# Nanobody substitutions against a DUF465 domain-containing protein

The target is a DUF465 domain-containing protein from Burkholderiaceae.

Target sequence: MQHAYDADTVAIQSQIARLQDEHHDLDCLVNRVAGVPGMSDLELQRLKKRKLKVKDTITLLQLQLGPDTNH

Starting nanobody binder, numbered sequentially along the chain: EVQLVESGGGLVQAGGSLRLFCAASGFTFSDYFMSWLRQAPGKRREWVALIARSGITLLADSVKDRFTISRDNAKNTVSLQMNSLKPEDTAIYFCARERKGGTGPVFEAVAYWGQGTQVTVSS

Predicted starting complex, target first:
Amino acid sequence: MQHAYDADTVAIQSQIARLQDEHHDLDCLVNRVAGVPGMSDLELQRLKKRKLKVKDTITLLQLQLGPDTNH
Amino acid sequence: EVQLVESGGGLVQAGGSLRLFCAASGFTFSDYFMSWLRQAPGKRREWVALIARSGITLLADSVKDRFTISRDNAKNTVSLQMNSLKPEDTAIYFCARERKGGTGPVFEAVAYWGQGTQVTVSS
């Protein structure tokens, strides 16, 4: 099965790239804003949850791109 | 050579809205997180909002659900939409570039900010 070059594959690859950028920013932000006055622990936990969700979504999309190996 | 120029401040009645703008130059804008800070007379400068490169935003608890930060990387601008303004929002508002690659609390390490724009909210 060849999914690498059809329009759906290109769209999925583009979404993965955008999500990888978002994950990097979230990682940076979580590490840099801990303990900032005026930032609630609730907001920090929401960032951490979003980071995990973005990572899981990347993983699921990468699985969709995996070659279908008919063994 | 780094320049940050704030605008859009003014006098507004409580409950009103304002939109602040920040024009940035002298650096690769899209590589940096950007922030808004504010300082009321006789008070410490406090962080208001932050926007990451990808557009992820954070807002201080005191302005959460009332303010929105946004950026336009093509125009090198940051904006702050302020709704439901209160007299306690009265301050000079500063646009700030976050320190690249720093550790620890981000807002203690802000390297550059502009001259600011005055926001005054009357009751």

All structures and binding changes here are computational predictions, not laboratory measurements.

## Round 1: F33N

The binder's F33, in CDR1, rests against the target's helical residues D25, C28 and L29. How does predicted affinity change with F33N?

Prediction: It falls, so F33 stays. The variant cannot be placed reliably on the target. A small, polar asparagine probably cannot cover the helix as the aromatic ring does.

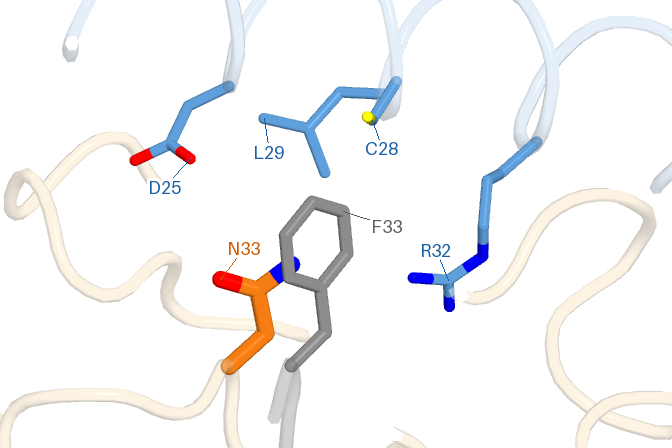
F33N beside target D25, C28, L29 and R32, with the old side chain gray, the new one orange and target residues blue. The close-ups each come from a single predicted structure, whose polar contacts are dashed; some don't hold up in repeat predictions, and the text doesn't count them.

## Round 2: G102M

The binder's G102, in CDR3, only grazes target R32. Does the G102M variant gain or lose affinity?

Prediction: Neither; modelled affinity is about the same, and G102 stays. Methionine lies against R32, and binder S54 picks up target E22, but these added contacts bring no clear benefit.

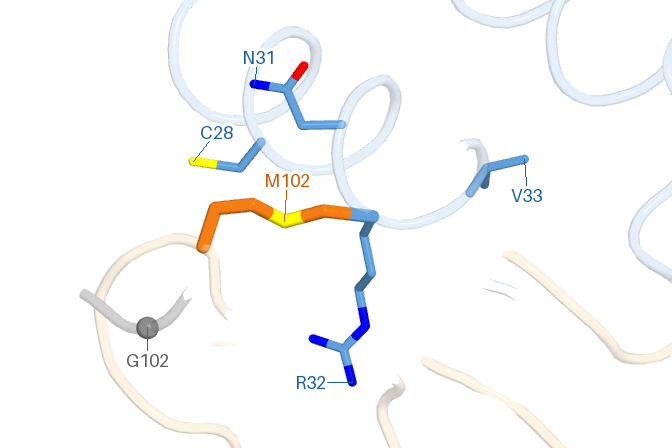
G102M near target C28, N31, R32 and V33, with the old binder laid onto the new pose.

## Round 3: S54T

The binder's S54, in CDR2, hydrogen-bonds to target D25 through both backbone and side chain. Will the target be bound less tightly after S54T?

Prediction: No, it is expected to be bound far more tightly, and this becomes the best design so far. Threonine keeps those bonds while fitting against target D21, E22 and D25, and binder R53 gains a hydrogen bond to the D21 backbone. The extra methyl group likely adds packing without sacrificing the hydroxyl.

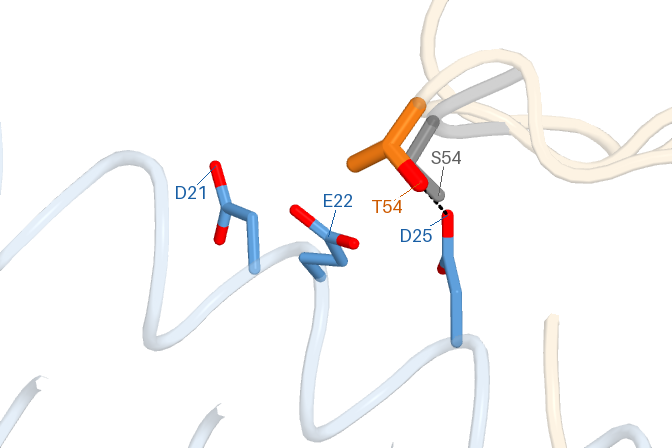
S54T beside target D21, E22 and D25.

## Round 4: A52S and E98L

The binder's A52, in CDR2, sits against target D25, while its E98, in CDR3, forms a salt bridge with target R32. Does A52S with E98L improve binding, or is it a liability?

Prediction: The pair is a large liability for computed binding and is dropped. No dependable pose emerges. Serine may crowd D25, and leucine cannot form the salt bridge, but this round cannot separate their effects.

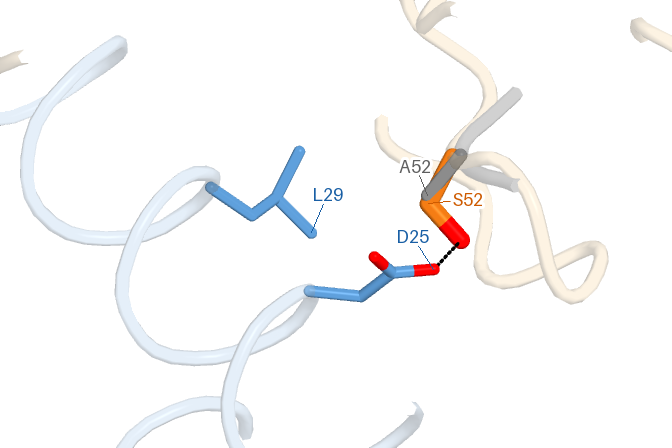
A52S beside target D25 and L29.

## Round 5: A52H and E98D

Again, binder A52 touches target D25, and binder E98 pairs with target R32. What happens to predicted affinity with A52H and E98D?

Prediction: It falls sharply, and neither substitution is kept. The binder's placement is uncertain. Aspartate preserves the charge with a shorter reach, while histidine may be too bulky so near the helix; either could contribute.

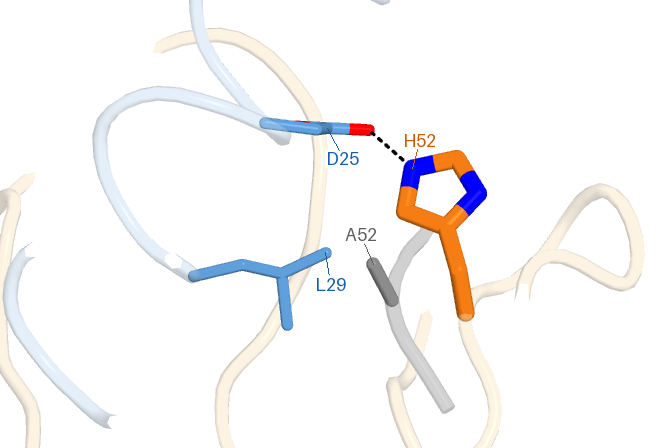
A52H beside target D25 and L29.

## Round 6: R99S and P105S

In the best design so far, CDR3 residues R99 and P105 merely brush target R32. Does the variant with R99S and P105S gain or lose affinity?

Prediction: Neither; computed affinity is roughly conserved, and the pair is not adopted. S99 makes a backbone hydrogen bond to R32, S105 has no lasting contact, and binder F33 loses touch with R32. Neither original side chain seems essential here.

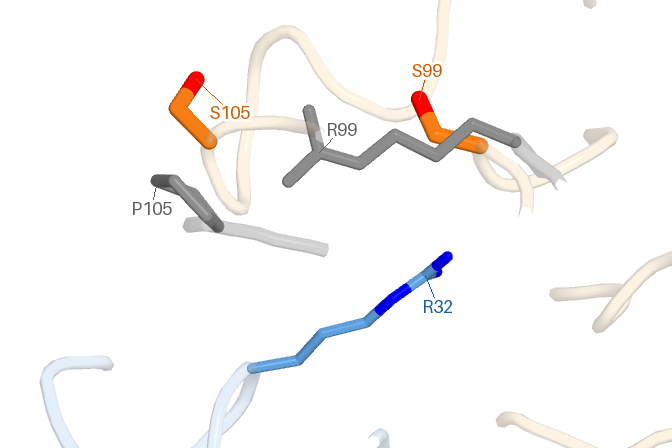
R99S and P105S near target R32.

## Round 7: F33R and E98Y

Binder F33 covers target D25, C28, L29 and R32, and binder E98 pairs with that same arginine. Will the target be bound less tightly after F33R and E98Y?

Prediction: Yes, modelled binding is far weaker, and both are discarded. There is no trustworthy pose to inspect. Adding a positive charge near R32 while removing a negative one plausibly causes repulsion, on top of the loss of the F33 ring.

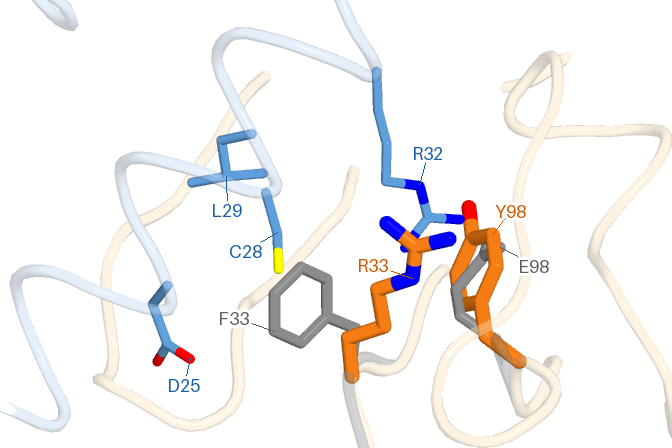
F33R and E98Y laid onto the earlier design's pose, beside target D25, C28, L29 and R32.

## Round 8: T54E and G104S

Binder T54 nestles against target D21, E22 and D25, hydrogen-bonding to the last, while G104 in CDR3 skims target R32. Do T54E and G104S improve binding, or are they a liability?

Prediction: They are a serious liability for predicted binding, and neither is retained. The complex cannot be modelled with confidence. A glutamate facing acidic residues suggests charge repulsion, although its effect is not isolated.

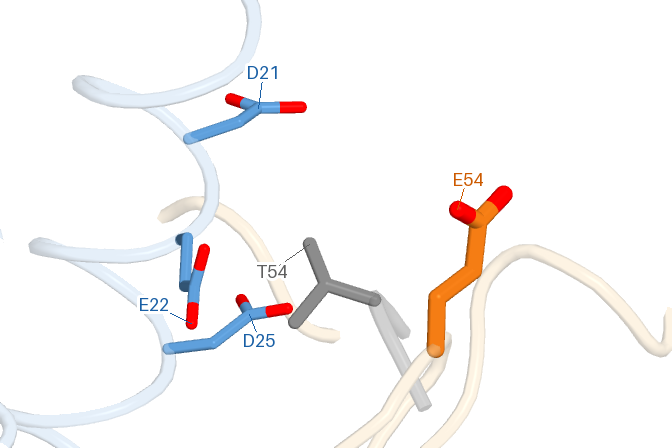
T54E beside target D21, E22 and D25.

## Round 9: E98L

Binder E98 forms its salt bridge with target R32. How does predicted affinity respond to E98L alone?

Prediction: It falls, and the substitution is not adopted. Leucine finds no stable contact, and binder F33 loses R32. The binder gains backbone hydrogen bonds from G101 and T103 to R32, and its framework W47 meets target V33, but in this setting these apparently fail to repay the lost bridge. Round 4's larger drop suggests that A52S does harm of its own.

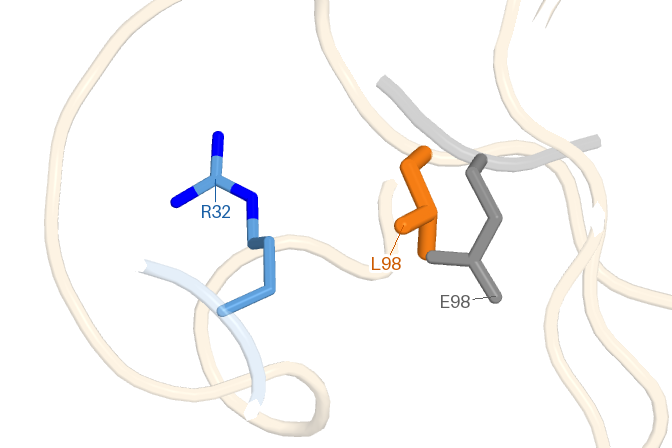
E98L beside target R32.

## Round 10: L58V and G104L

Binder L58, in CDR2, contacts target V33, M39 and E43, while binder G104 hardly reaches target R32. Does the variant with L58V and G104L gain or lose affinity?

Prediction: It gains predicted affinity and becomes the best design so far. V58 lies against target L29, M39 and L47, whereas L104 has no persistent contact. Binder A52 gains target L29, and framework D61 hydrogen-bonds to target S40, though binder F33 loses R32 and T54 loses target E22. Valine may fit the hydrophobic patch better, but this round alone cannot assign credit.

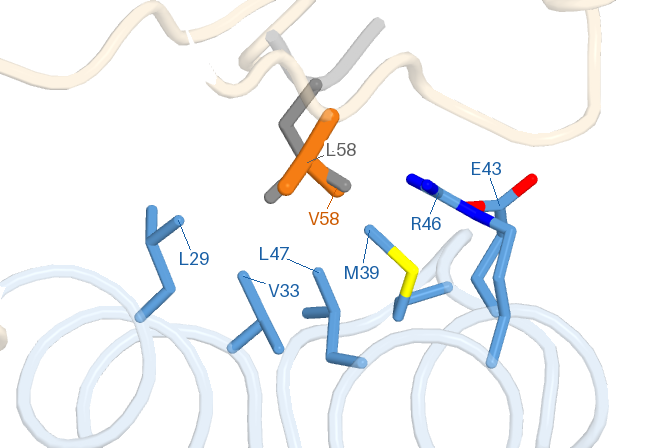
L58V among target L29, V33, M39, E43, R46 and L47.

## Round 11: V58A

Binder V58 now touches target L29, M39 and L47. Will the target be bound less tightly after V58A?

Prediction: No, it is expected to be bound about equally tightly, and V58 stays. Alanine retains only L29, while binder T54 regains target E22. Filling the whole patch appears unnecessary.

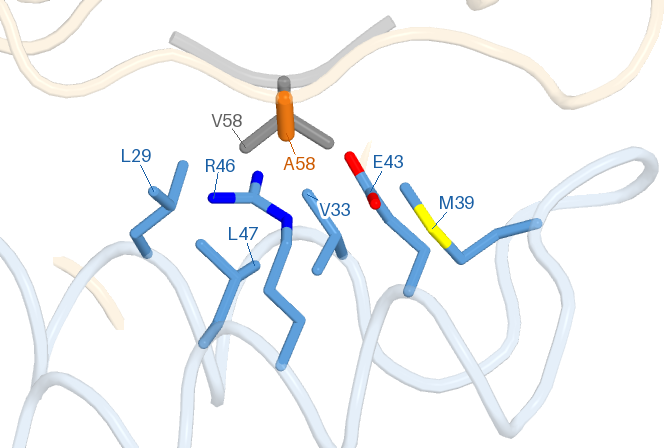
V58A among target L29, V33, M39, E43, R46 and L47.

## Round 12: I56V and E98M

Binder I56, in CDR2, lies against target E22, L26, L29 and R50, and binder E98 still pairs with target R32. Do I56V and E98M improve binding, or are they a liability?

Prediction: They are a liability for modelled binding and are set aside. Valine loses R50, and methionine scarcely meets R32. New backbone hydrogen bonds to R32 from binder R99, G101 and L104 seemingly do not offset the lost packing and charge pairing.

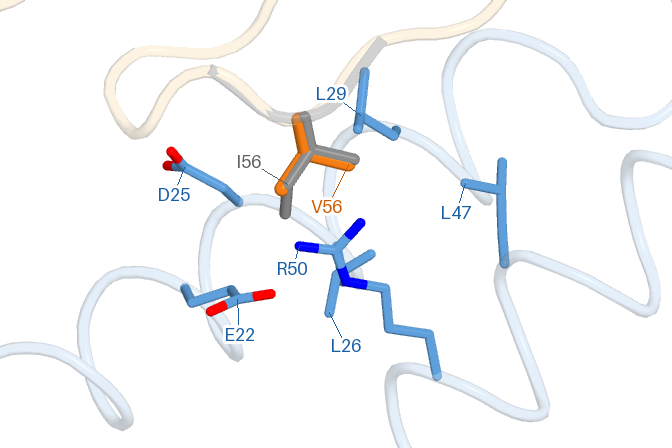
I56V among target E22, D25, L26, L29, L47 and R50.

## Round 13: E98L and L104G

Binder E98 holds target R32 in a salt bridge, while binder L104 has no consistent target partner. How does predicted affinity change with E98L and L104G?

Prediction: It rises, making this the best design so far. L98 now rests against R32, and the backbones of binder G101 and G104 hydrogen-bond to it, although binder R99 brings a like charge close. Binder T54 regains target E22, while T57 loses its bond to target R46 and D61 its packing against target G38 and M39.

Glycine may let CDR3 close around R32. Yet this variant differs from that of round 9 only in having V58, so the predictions favor valine over leucine there, and the value of L98 seems to depend on context.

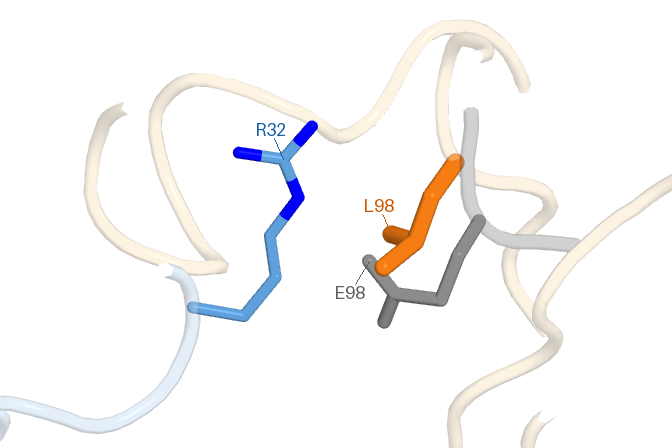
E98L beside target R32.

## Round 14: R53K and G101L

Binder R53, in CDR2, engages target D25 through packing, a salt bridge and a backbone hydrogen bond. The backbone of binder G101 bonds to target R32. Does the variant with R53K and G101L gain or lose affinity?

Prediction: It loses a great deal of computed affinity and is dropped. Lysine keeps the polar contacts but not the packing. L101 only grazes R32, with binder G102 supplying a backbone bond instead. Poorer packing at D25, a less flexible CDR3, or both could be responsible.

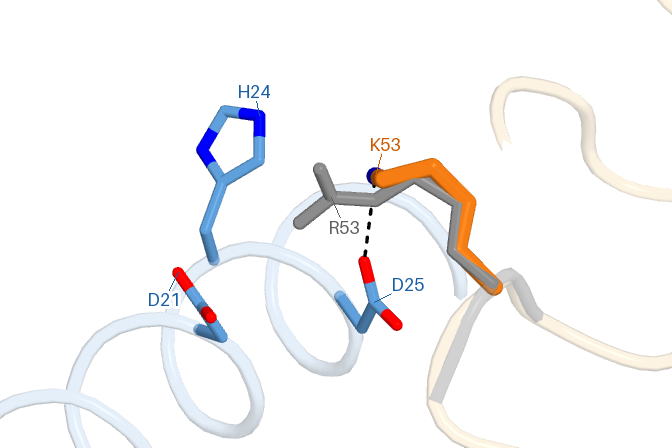
R53K beside target D21, H24 and D25.

## Round 15: G104F

Binder G104 hydrogen-bonds to target R32 through its backbone. Will the target be bound less tightly after G104F?

Prediction: Yes, it is expected to be bound far less tightly, so G104 stays. Phenylalanine keeps the bond, but binder T103 loses its own to R32, and binder R99 no longer lies near that arginine. These shifts hardly explain so large a drop. Since leucine is tolerated here alongside E98, bulk may matter mainly once the loop wraps R32.

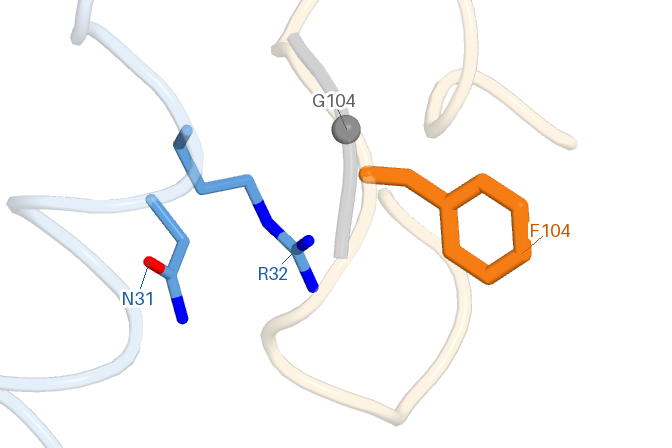
G104F beside target N31 and R32.

## Round 16: V106D and F107I

In CDR3, V106 shares a backbone-to-backbone hydrogen bond with target R32 and leans on the target's loop residue V36, which binder F107 just brushes. Do V106D and F107I improve binding, or are they a liability?

Prediction: They are a liability for predicted binding and are not kept. D106 scarcely reaches R32, I107 has no stable contact, and binder T103 and G104 lose their bonds to R32. Gains elsewhere, including a salt bridge from binder R53 to target D21, do not compensate. Losing the hydrophobic contact with V36 may loosen CDR3.

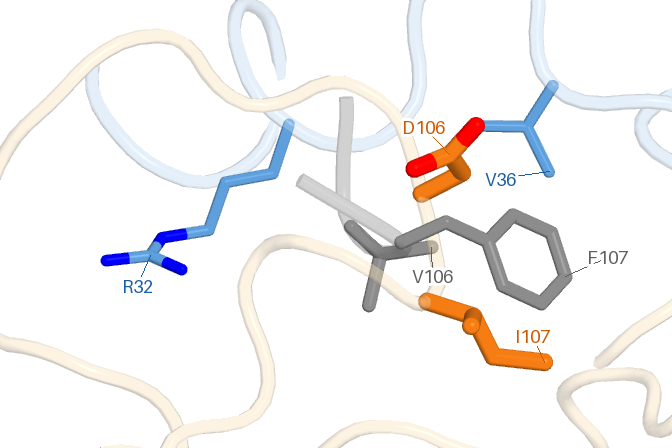
V106D and F107I near target R32 and V36.

## Round 17: L50I and G104S

Binder L50, in CDR2, touches target L29, and the backbone of binder G104 bonds to target R32. What happens to predicted affinity with L50I and G104S?

Prediction: It holds about steady, and the best design so far is unchanged. Both contacts survive. Binder W47 and D61 gain contacts along target P37, G38 and M39, perhaps balancing the loss of binder T103's bond to R32 and V106's contact with target V36.

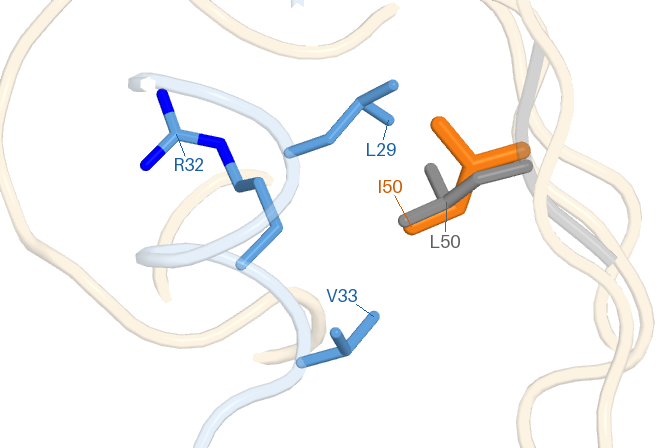
L50I beside target L29, R32 and V33.

## What this target wants from a binder

The best design overall comes from round 13. It carries S54T, L58V and E98L, has a confidently modelled interface, and is predicted to bind far better than the start.

Final sequence: EVQLVESGGGLVQAGGSLRLFCAASGFTFSDYFMSWLRQAPGKRREWVALIARTGITVLADSVKDRFTISRDNAKNTVSLQMNSLKPEDTAIYFCARLRKGGTGPVFEAVAYWGQGTQVTVSS

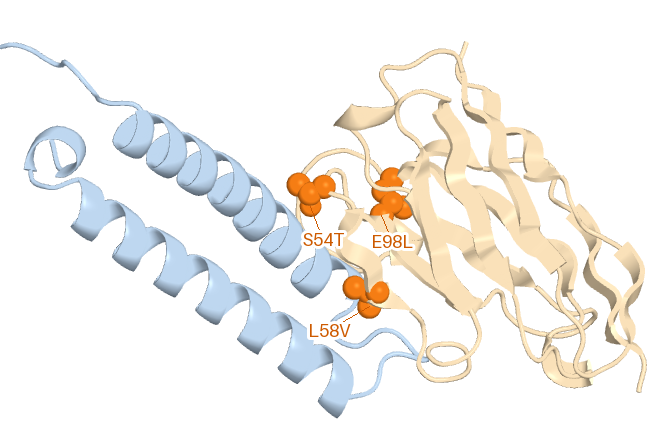
The whole final complex, with the target pale blue, the binder pale orange and side chains that differ from the start as orange spheres.

At the target's acidic D21, E22 and D25, the predictions favor a small binder A52, a positive R53 and especially T54, which combines hydrogen bonding with packing. Around target L29, they favor aromatic F33, aliphatic L50 and I56, and a compact valine or alanine at binder position 58. The binder's framework extends the interface, with W47 against target V33, V36 and M39, D61 at target G38 and S40, and K64 paired with target E43.

At target R32, they favor a CDR3 that offers backbone hydrogen bonds from G101, T103, G104 and V106, with L98 packing alongside when V58 and G104 are present.

The predictions argue against asparagine at binder position 33 and phenylalanine at 104. With less certainty, because the substitutions come in pairs, they also discourage enlarging A52 or G101, shortening R53 or I56, and placing an acidic side chain at 54 or 106.